Fitting a nanobody to the sheet of a DUF4367 domain

A tyrosine sits on one of the target's strands, with a phenylalanine and a cysteine nearby and acidic side chains scattered around them. This was the surface covered by the starting nanobody, on a DUF4367 domain-containing protein from a bioreactor metagenome. The structures and binding effects described here were all computed, and none was measured.

Target sequence: MGTSRYDIHEIPEASPGAPDETEIKLSTLDEIPNYIDVPFLYLRGENFEVVEILLTTYSYRKPGFTIEYYMEDTDIALYEQWPSDDQKHITLGFEGEYISYTLPNGNTLEGSYFKEDESFSAAVLINDMVFCIFANDVPSIDTMYEILDSLTWSN

Starting nanobody: EVQLVESGGGLVQPGGSLRLSCAASGRTFGNLVIGWFRQAPGKGRELVASINRFTRSTYYPDSVEGRFTISRDNAKRMVYLQMNSLRAEDTAVYYCAARKSPLVGTGYKYWGQGTQVTVSS

Folding the sequences together gives this model.
Amino acid sequence: MGTSRYDIHEIPEASPGAPDETEIKLSTLDEIPNYIDVPFLYLRGENFEVVEILLTTYSYRKPGFTIEYYMEDTDIALYEQWPSDDQKHITLGFEGEYISYTLPNGNTLEGSYFKEDESFSAAVLINDMVFCIFANDVPSIDTMYEILDSLTWSN
Amino acid sequence: EVQLVESGGGLVQPGGSLRLSCAASGRTFGNLVIGWFRQAPGKGRELVASINRFTRSTYYPDSVEGRFTISRDNAKRMVYLQMNSLRAEDTAVYYCAARKSPLVGTGYKYWGQGTQVTVSS
């Protein structure tokens, strides 16, 4: 009904100190299932070059990870986290062109395309998982949809 | 890989203004949240401003709100801290810091070397 896109509620931005966490660089996407035993999203296609896979481990919850890609001049980052219940909130700005995208499993990714910045950001909460995608040097909203159409579940 | 270099520190009189700059290097855009911290002698590091590019939000503690403004120039890969109405208690080493995670509560992993700001009558 109308414009009811819910912001993922924000936990106040205040992080003067570092939480207890450790980062591990992985070499290939095939290593992710060694740490994450549930499905995750990735970009399928030969036009996506994996630049970095960064796993973050915690003493108190399931690890999360980031996958960074290049697609020609476009930089893309996927963030996949299984935070504690009190940390499952992200607030998105809607100053850009609002977008809504249905993932292959039927969940809805919501965010914005910012023409002035040539960037987009979007997020969805799927059960316990927070999924975020952010990209720079996205010259058009059509390019954004090419990227989103490439999102694929690992299983 | 994220590398951060601060500049713009110096000596300024109370009531004056100063603009700090933070240059982020590298092609990979991994610094989604950039913050400015300060550390006064004998104290821990205190967050004084942050800008979250993913959420498009900024944050300031009460001690600087209304006086400090963080901004970002994506084309130049620069983050700025405009400091107005400076006070003696603002004297500190100021650090630019970044984290890749958009989630609140995650630690800042990448740090600049710091730039000294001295506010002295």

Numbering runs sequentially along each chain, without an antibody scheme. At the outset, CDR1 and CDR3 met at that tyrosine, the target's Y79, while CDR2 covered its F134 and reached D117. A script chose the substitutions, always in the nanobody, and each round began from the best design so far, the working design.

Round 1 combined F29S, G30N, R53Y and L103W. Binder F29 and G30 only grazed the target, R53 lay against its F134 and hydrogen-bonded to N136, and L103 rested on its Q81. Predicted binding was essentially unchanged, and the starting design stayed. In a shifted pose, W103 reached the target's V130 and C132, while Y53 lost the hydrogen bond. Gains and losses may have cancelled.

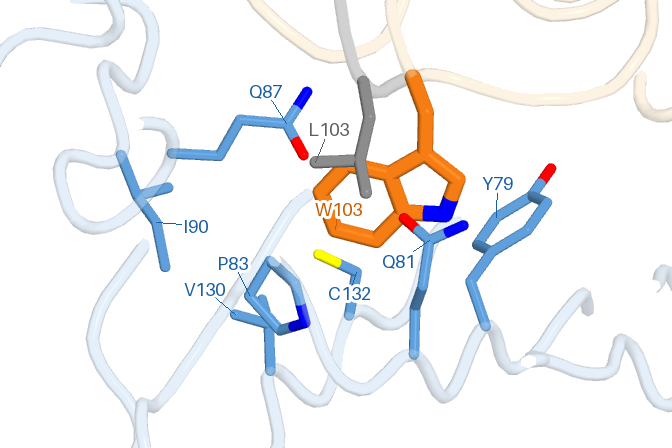
L103W, with the old side chain in gray, the new one in orange and target residues, including Q81, V130 and C132, in blue. These views use one predicted model apiece and draw its polar contacts as dashes; some don't hold up in repeat predictions, and the text doesn't count them.

Round 2 tried T55L and Y110N, where the old residues brushed the target's T91 to G93 and E23, respectively. The variant ranked about level and was not kept. L55 found the target's I8 and N110 had no lasting partner, while elsewhere new hydrogen bonds came with lost salt bridges.

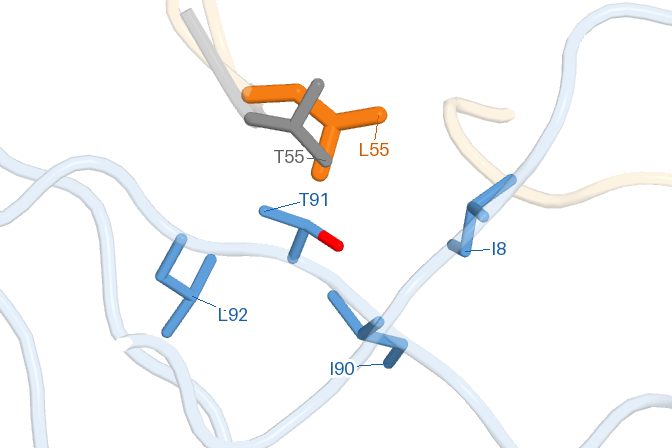
T55L beside target I8, I90, T91 and L92.

Round 3 brought L32P, R53I, F54P and L103F. Binder L32 lay against the target's Y79 and F134, R53 against F134 and L103 against Q81, while F54 covered a patch including I90, L92 and C132. The set was predicted to improve binding and became the working design. The nanobody settled differently: P32 kept Y79, I53 and P54 shared F134, and P54 preserved a backbone hydrogen bond to the target's S121. F103 spread over Y79, Q81, V130 and C132. Shrinking position 54 may have let CDR3 take over that nonpolar surface, though no substitution was isolated.

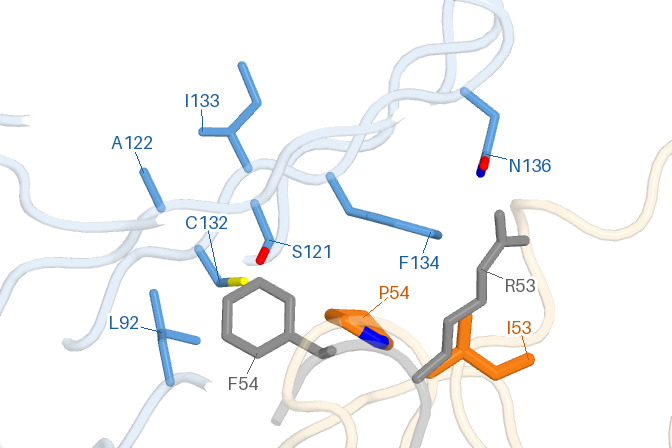
F54P and R53I near target S121, C132, F134 and N136.

Round 4 made F29H, P32F and R56I. Binder F29 contacted the target's D75, N136 and Y79, P32 sat on Y79, and R56 lay across F114 with a salt bridge to D117. This was a far poorer predicted binder, and it could not be placed reliably. Losing the charge pair or crowding Y79 could each have contributed.

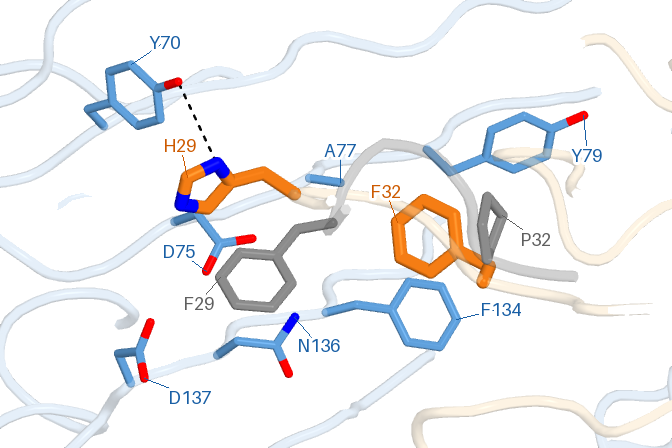
F29H and P32F near target D75, A77, Y79 and F134.

In round 5, P32L, F103Y and K109S replaced residues touching the target's Y79, its Q81/V130/C132 patch and E21, respectively. The modelled interface deteriorated sharply. The nanobody moved, L32 and S109 lost steady contact, and Y103 merely skimmed Q81. The added hydroxyl may suit that largely nonpolar patch poorly.

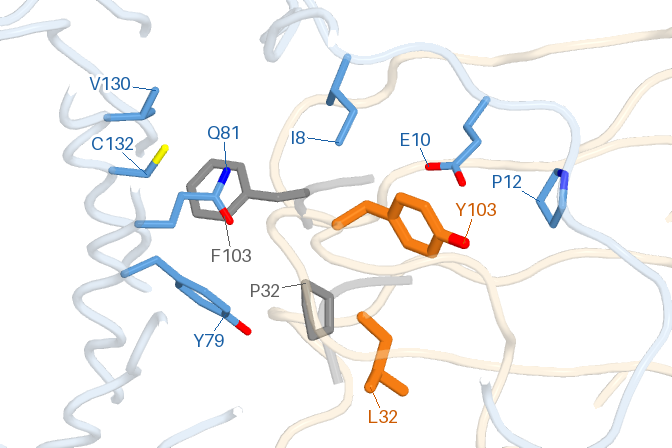
F103Y and P32L with target Y79, Q81, V130 and C132.

Round 6 paired P32L with F103P, again altering the contacts with the target's Y79 and the C132 patch. It ranked far lower. P103 touched Y79 and Q81 but fell short of V130 and C132, and L32 again had no partner. Leucine had reached Y79 in the starting design, so its fit probably depended on the surrounding loops.

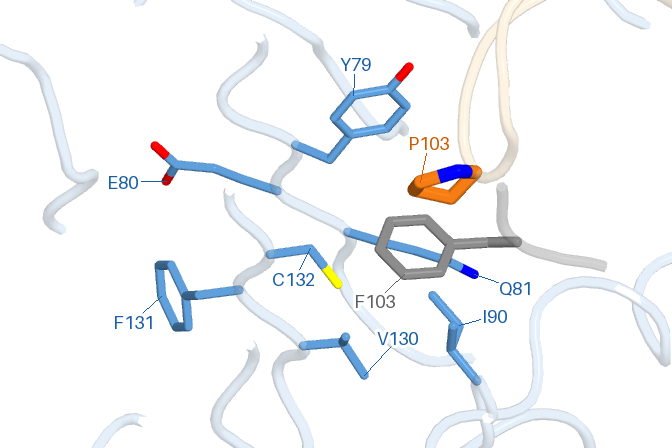
F103P near target Y79, Q81, V130 and C132.

Round 7 changed CDR3 with S101L, V104T and K109S. Binder S101 had scarcely reached the target's Q81, V104 lay against I8 and K109 against E21. Together they were predicted to strengthen binding, and all were carried forward. L101 covered the target's T56, G64, F65 and Q81, T104 made a backbone hydrogen bond with Q87, and S109 bonded to E23. Binder F103 and G105 also gained backbone bonds with the target's S84. Leucine plausibly filled space that serine had left empty, helping to seat the loop.

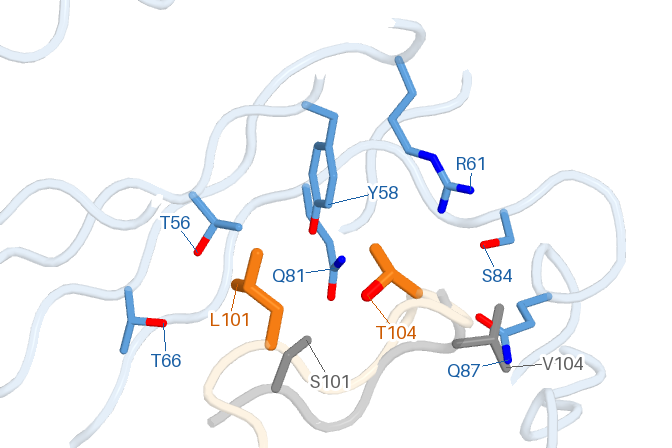
V104T and S101L among target T56, Q81, S84 and Q87.

Round 8 introduced V33H, I53L, L101Q and F103Y. Binder V33 was at the edge of the target's E10, I53 on F134, L101 on the T56 surface and F103 on the C132 patch. The changes were predicted to impair binding severely, although many contacts survived. Q101 hydrogen-bonded to the target's T56, T66 and Q81, and Y103 stayed in place but lost the S84 bond. Burying polar groups may have cost more than those new bonds repaid.

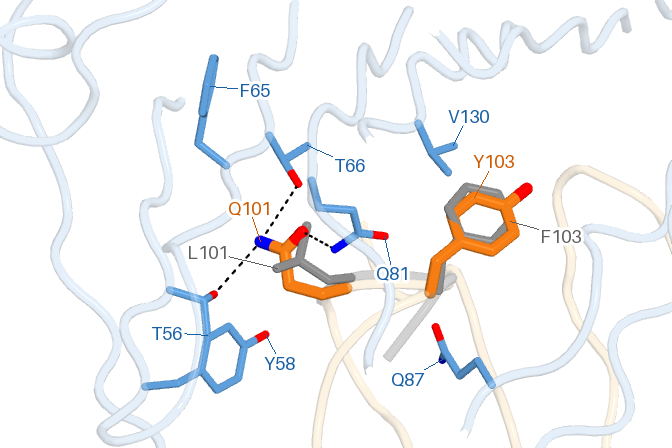
F103Y and L101Q with target T56, T66, Q81 and V130.

Round 9 took N52G and R56T into CDR2, where N52 grazed the target's I8 and R56 engaged F114 and D117. The variant ranked much lower, with no dependable pose. Threonine has neither arginine's reach nor its charge, a likely explanation, though glycine could also have loosened the loop.

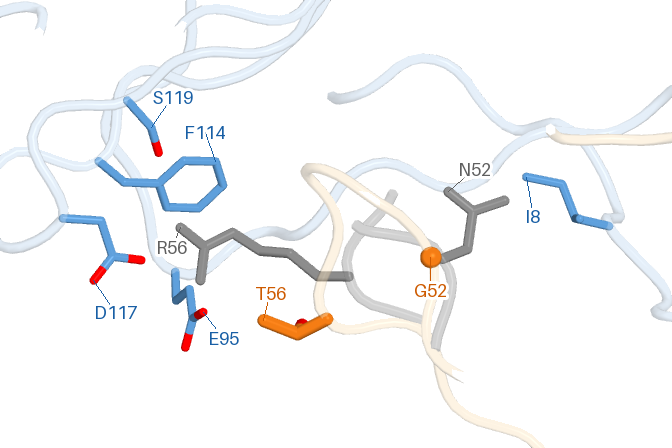
R56T and N52G, laid onto the earlier design's pose, near target I8, F114 and D117.

Round 10 combined S50N, P54G, P102L and Y110S. Binder S50 and Y110 hydrogen-bonded to the target's E10 and E23, P54 met S121 and F134, and P102 sat on Y79. Predicted binding weakened greatly, and the complex became uncertain. Removing two prolines may have relaxed both loops.

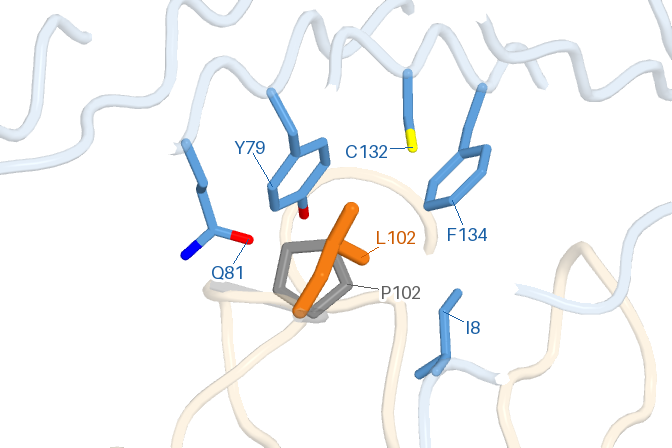
P102L near target Y79, Q81 and F134.

Round 11 installed G30I, P32F, P54F and R56Y. Binder G30 lightly touched the target's E68 and Y79, P32 lay on Y79, P54 on F134, and R56 paired with D117. The result was a much poorer predicted binder without a trustworthy placement. Phenylalanine had fitted at 54 originally, but binder F103 now occupied part of its old patch, so crowding is plausible alongside the lost charge.

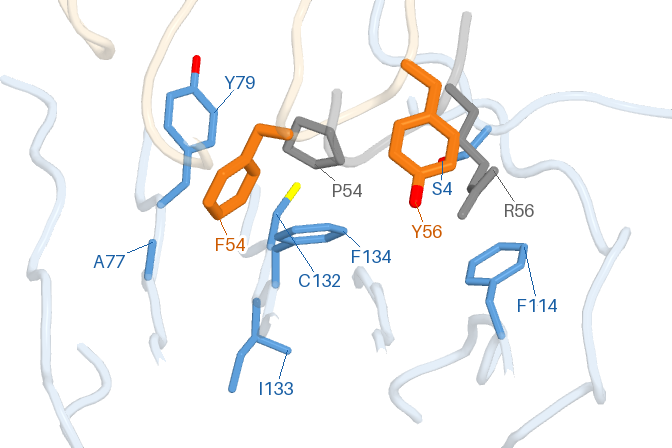
P54F and R56Y with target Y79, F114, C132 and F134.

Round 12 tested T28Y, Y59W and P102H. Of the old residues, only P102 had a firm contact, with the target's Y79; T28 brushed E68 and Y59 had no regular partner. This variant ranked far lower and gave no credible pose. Suspicion falls on the lost proline, though the other two may have mattered.

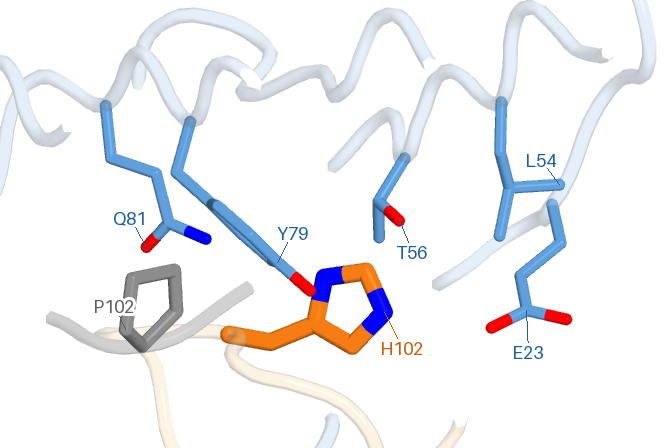
P102H near target T56, Y79 and Q81.

Round 13 made P32L, R99K and F103P, replacing the binder's contact with the target's Y79, a salt bridge to E10 and the ring on the C132 patch. The modelled interface deteriorated badly. The nanobody bound in another orientation, with K99 paired to the target's E13 and L32 and P103 largely disengaged. As in round 6, these two seemed unable to hold the pose.

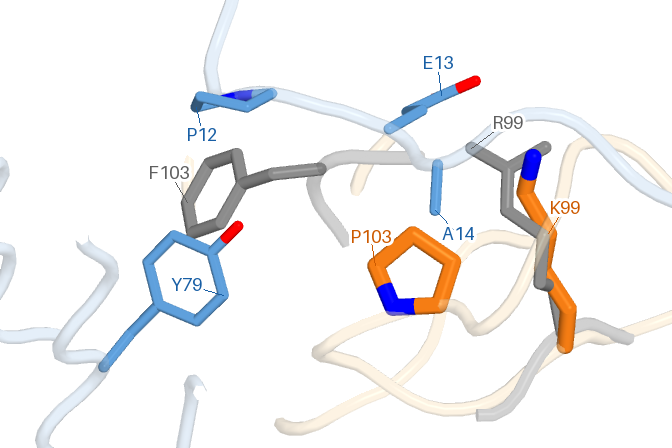
F103P and R99K, with the old binder laid onto the new pose, near target P12, E13 and Y79.

Round 14 brought F29D, P102T, F103E and Y110A. Binder F29 by now only skirted the target's E68, D75 and A77, while P102, F103 and Y110 held Y79, the C132 patch and E23. The set was predicted to weaken binding drastically, leaving the pose unresolved. Trading aromatic rings for carboxylates against an already acidic target was probably costly.

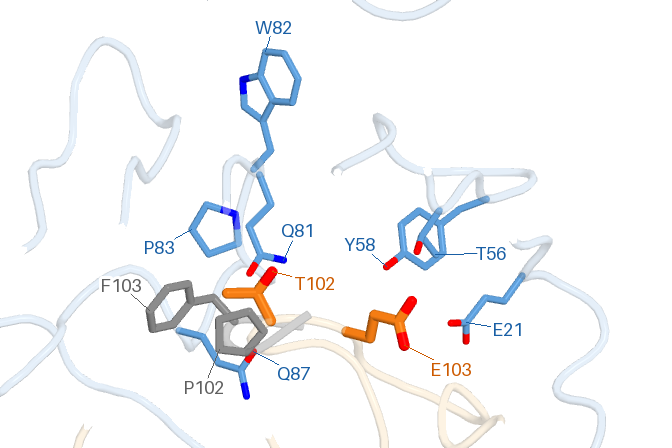
F103E and P102T, laid onto the earlier design's pose, near target T56, Y58, Q81 and P83.

Round 15 paired F103G with G105N. Both old residues made backbone bonds with the target's S84, and F103 also covered I90, V130 and C132. The pair ranked far lower. In the displaced pose, G103 bonded to the target's R61 instead and N105 made only glancing contacts, suggesting that the ring had helped anchor the loop.

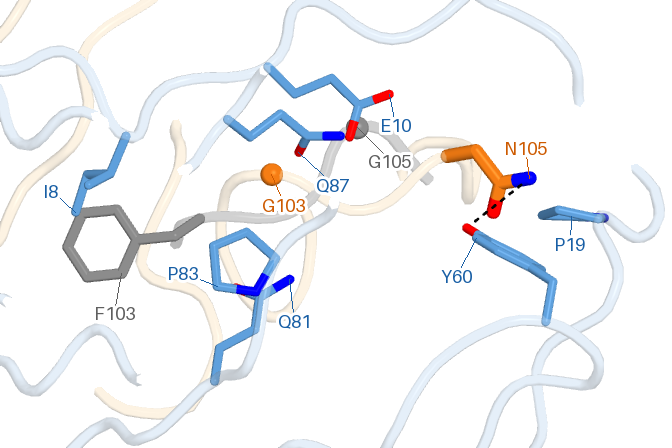
F103G and G105N with target E10, Y60, Q81 and P83.

In round 16, P32E, L101R and F103N replaced the residues on the target's Y79, T56 surface and C132 patch. They were predicted to impair binding heavily, and no convincing complex emerged. Each put a polar or charged group where a nonpolar one had nestled, which probably disfavored burial.

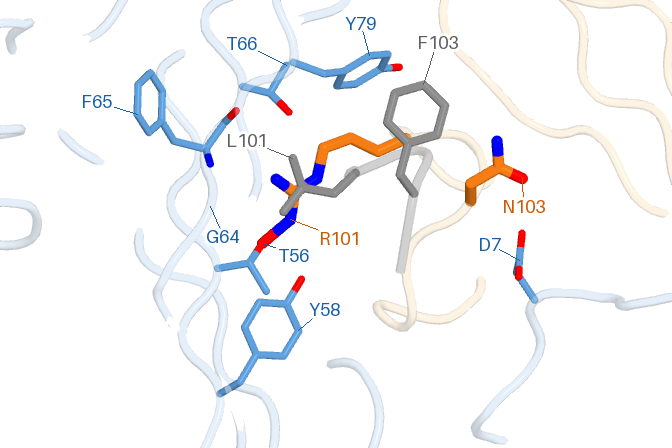
F103N and L101R near target T56, G64, F65 and Y79.

Round 17 tried F29L and T106G. Binder F29 was still loosely placed near the target's D75 and A77, and T106 lay against Y58. The variant was a better predicted binder and became the working design. L29 fitted against the target's D75, I76, A77 and F134, with a backbone hydrogen bond to Y79. G106 made little contact, and binder K100 gave up its salt bridges to the target's E52 and E68. Leucine's snugger fit is the likelier cause, although glycine may have eased CDR3.

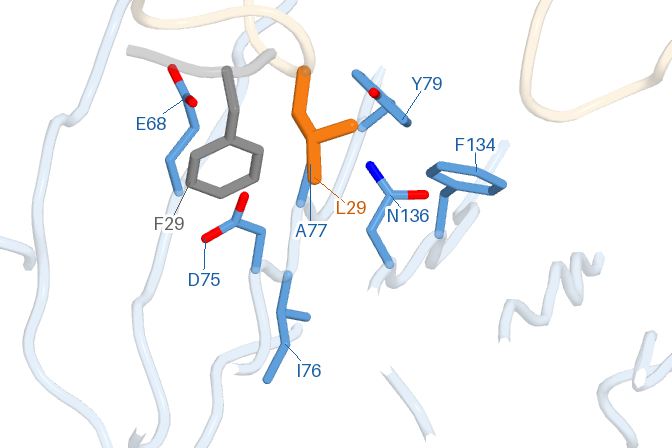
F29L among target D75, I76, A77, Y79 and F134.

Round 18 combined R27M and T55W. Binder R27 lay along the target's V51 and formed a salt bridge with E52, and T55 touched L92. The design ranked far lower and was set aside. M27 lost contact, while W55 spread from the target's I8 to S121 and C132, and binder N74 let go of D117. The lost charge pair, or displacement by the bulky ring, may have outweighed the extra surface.

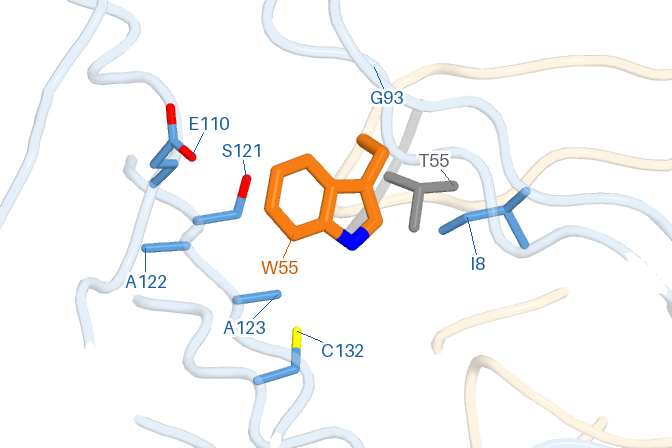
T55W near target I8, S121, A122 and C132.

The best design overall came from round 17. It carried F29L, L32P, R53I, F54P, S101L, L103F, V104T, T106G and K109S, ranked far above the start and had a confidently modelled interface.

Final nanobody: EVQLVESGGGLVQPGGSLRLSCAASGRTLGNPVIGWFRQAPGKGRELVASINIPTRSTYYPDSVEGRFTISRDNAKRMVYLQMNSLRAEDTAVYYCAARKLPFTGGGYSYWGQGTQVTVSS

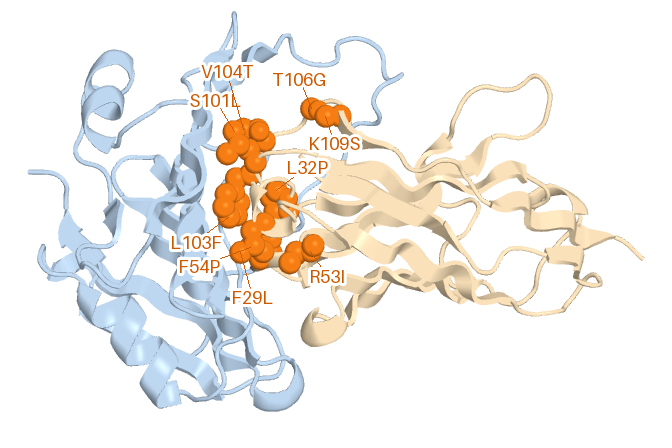
The whole final complex, with the target in pale blue, the binder in pale orange and side chains that differ from the start as orange spheres.

The predictions favor a nonpolar center with charged edges, bearing in mind that substitutions were only tested in groups. They favor phenylalanine at binder 103 over the target's I90, V130 and C132, leucine at 101 against T56 and F65, and leucine at 29 beside A77 and F134. Around the target's Y79 and F134 they prefer compact side chains: prolines at binder 32, 54 and 102, and isoleucine at 53. At the rim, the best design paired binder R27, R56, R99 and K100 with the target's E52, D117, E10 and E23. The changes to avoid, on these predictions, are removing those positive charges, especially R56, replacing the prolines, making 101 or 103 polar, shrinking 103, and adding bulky rings at 32, 54 or 55.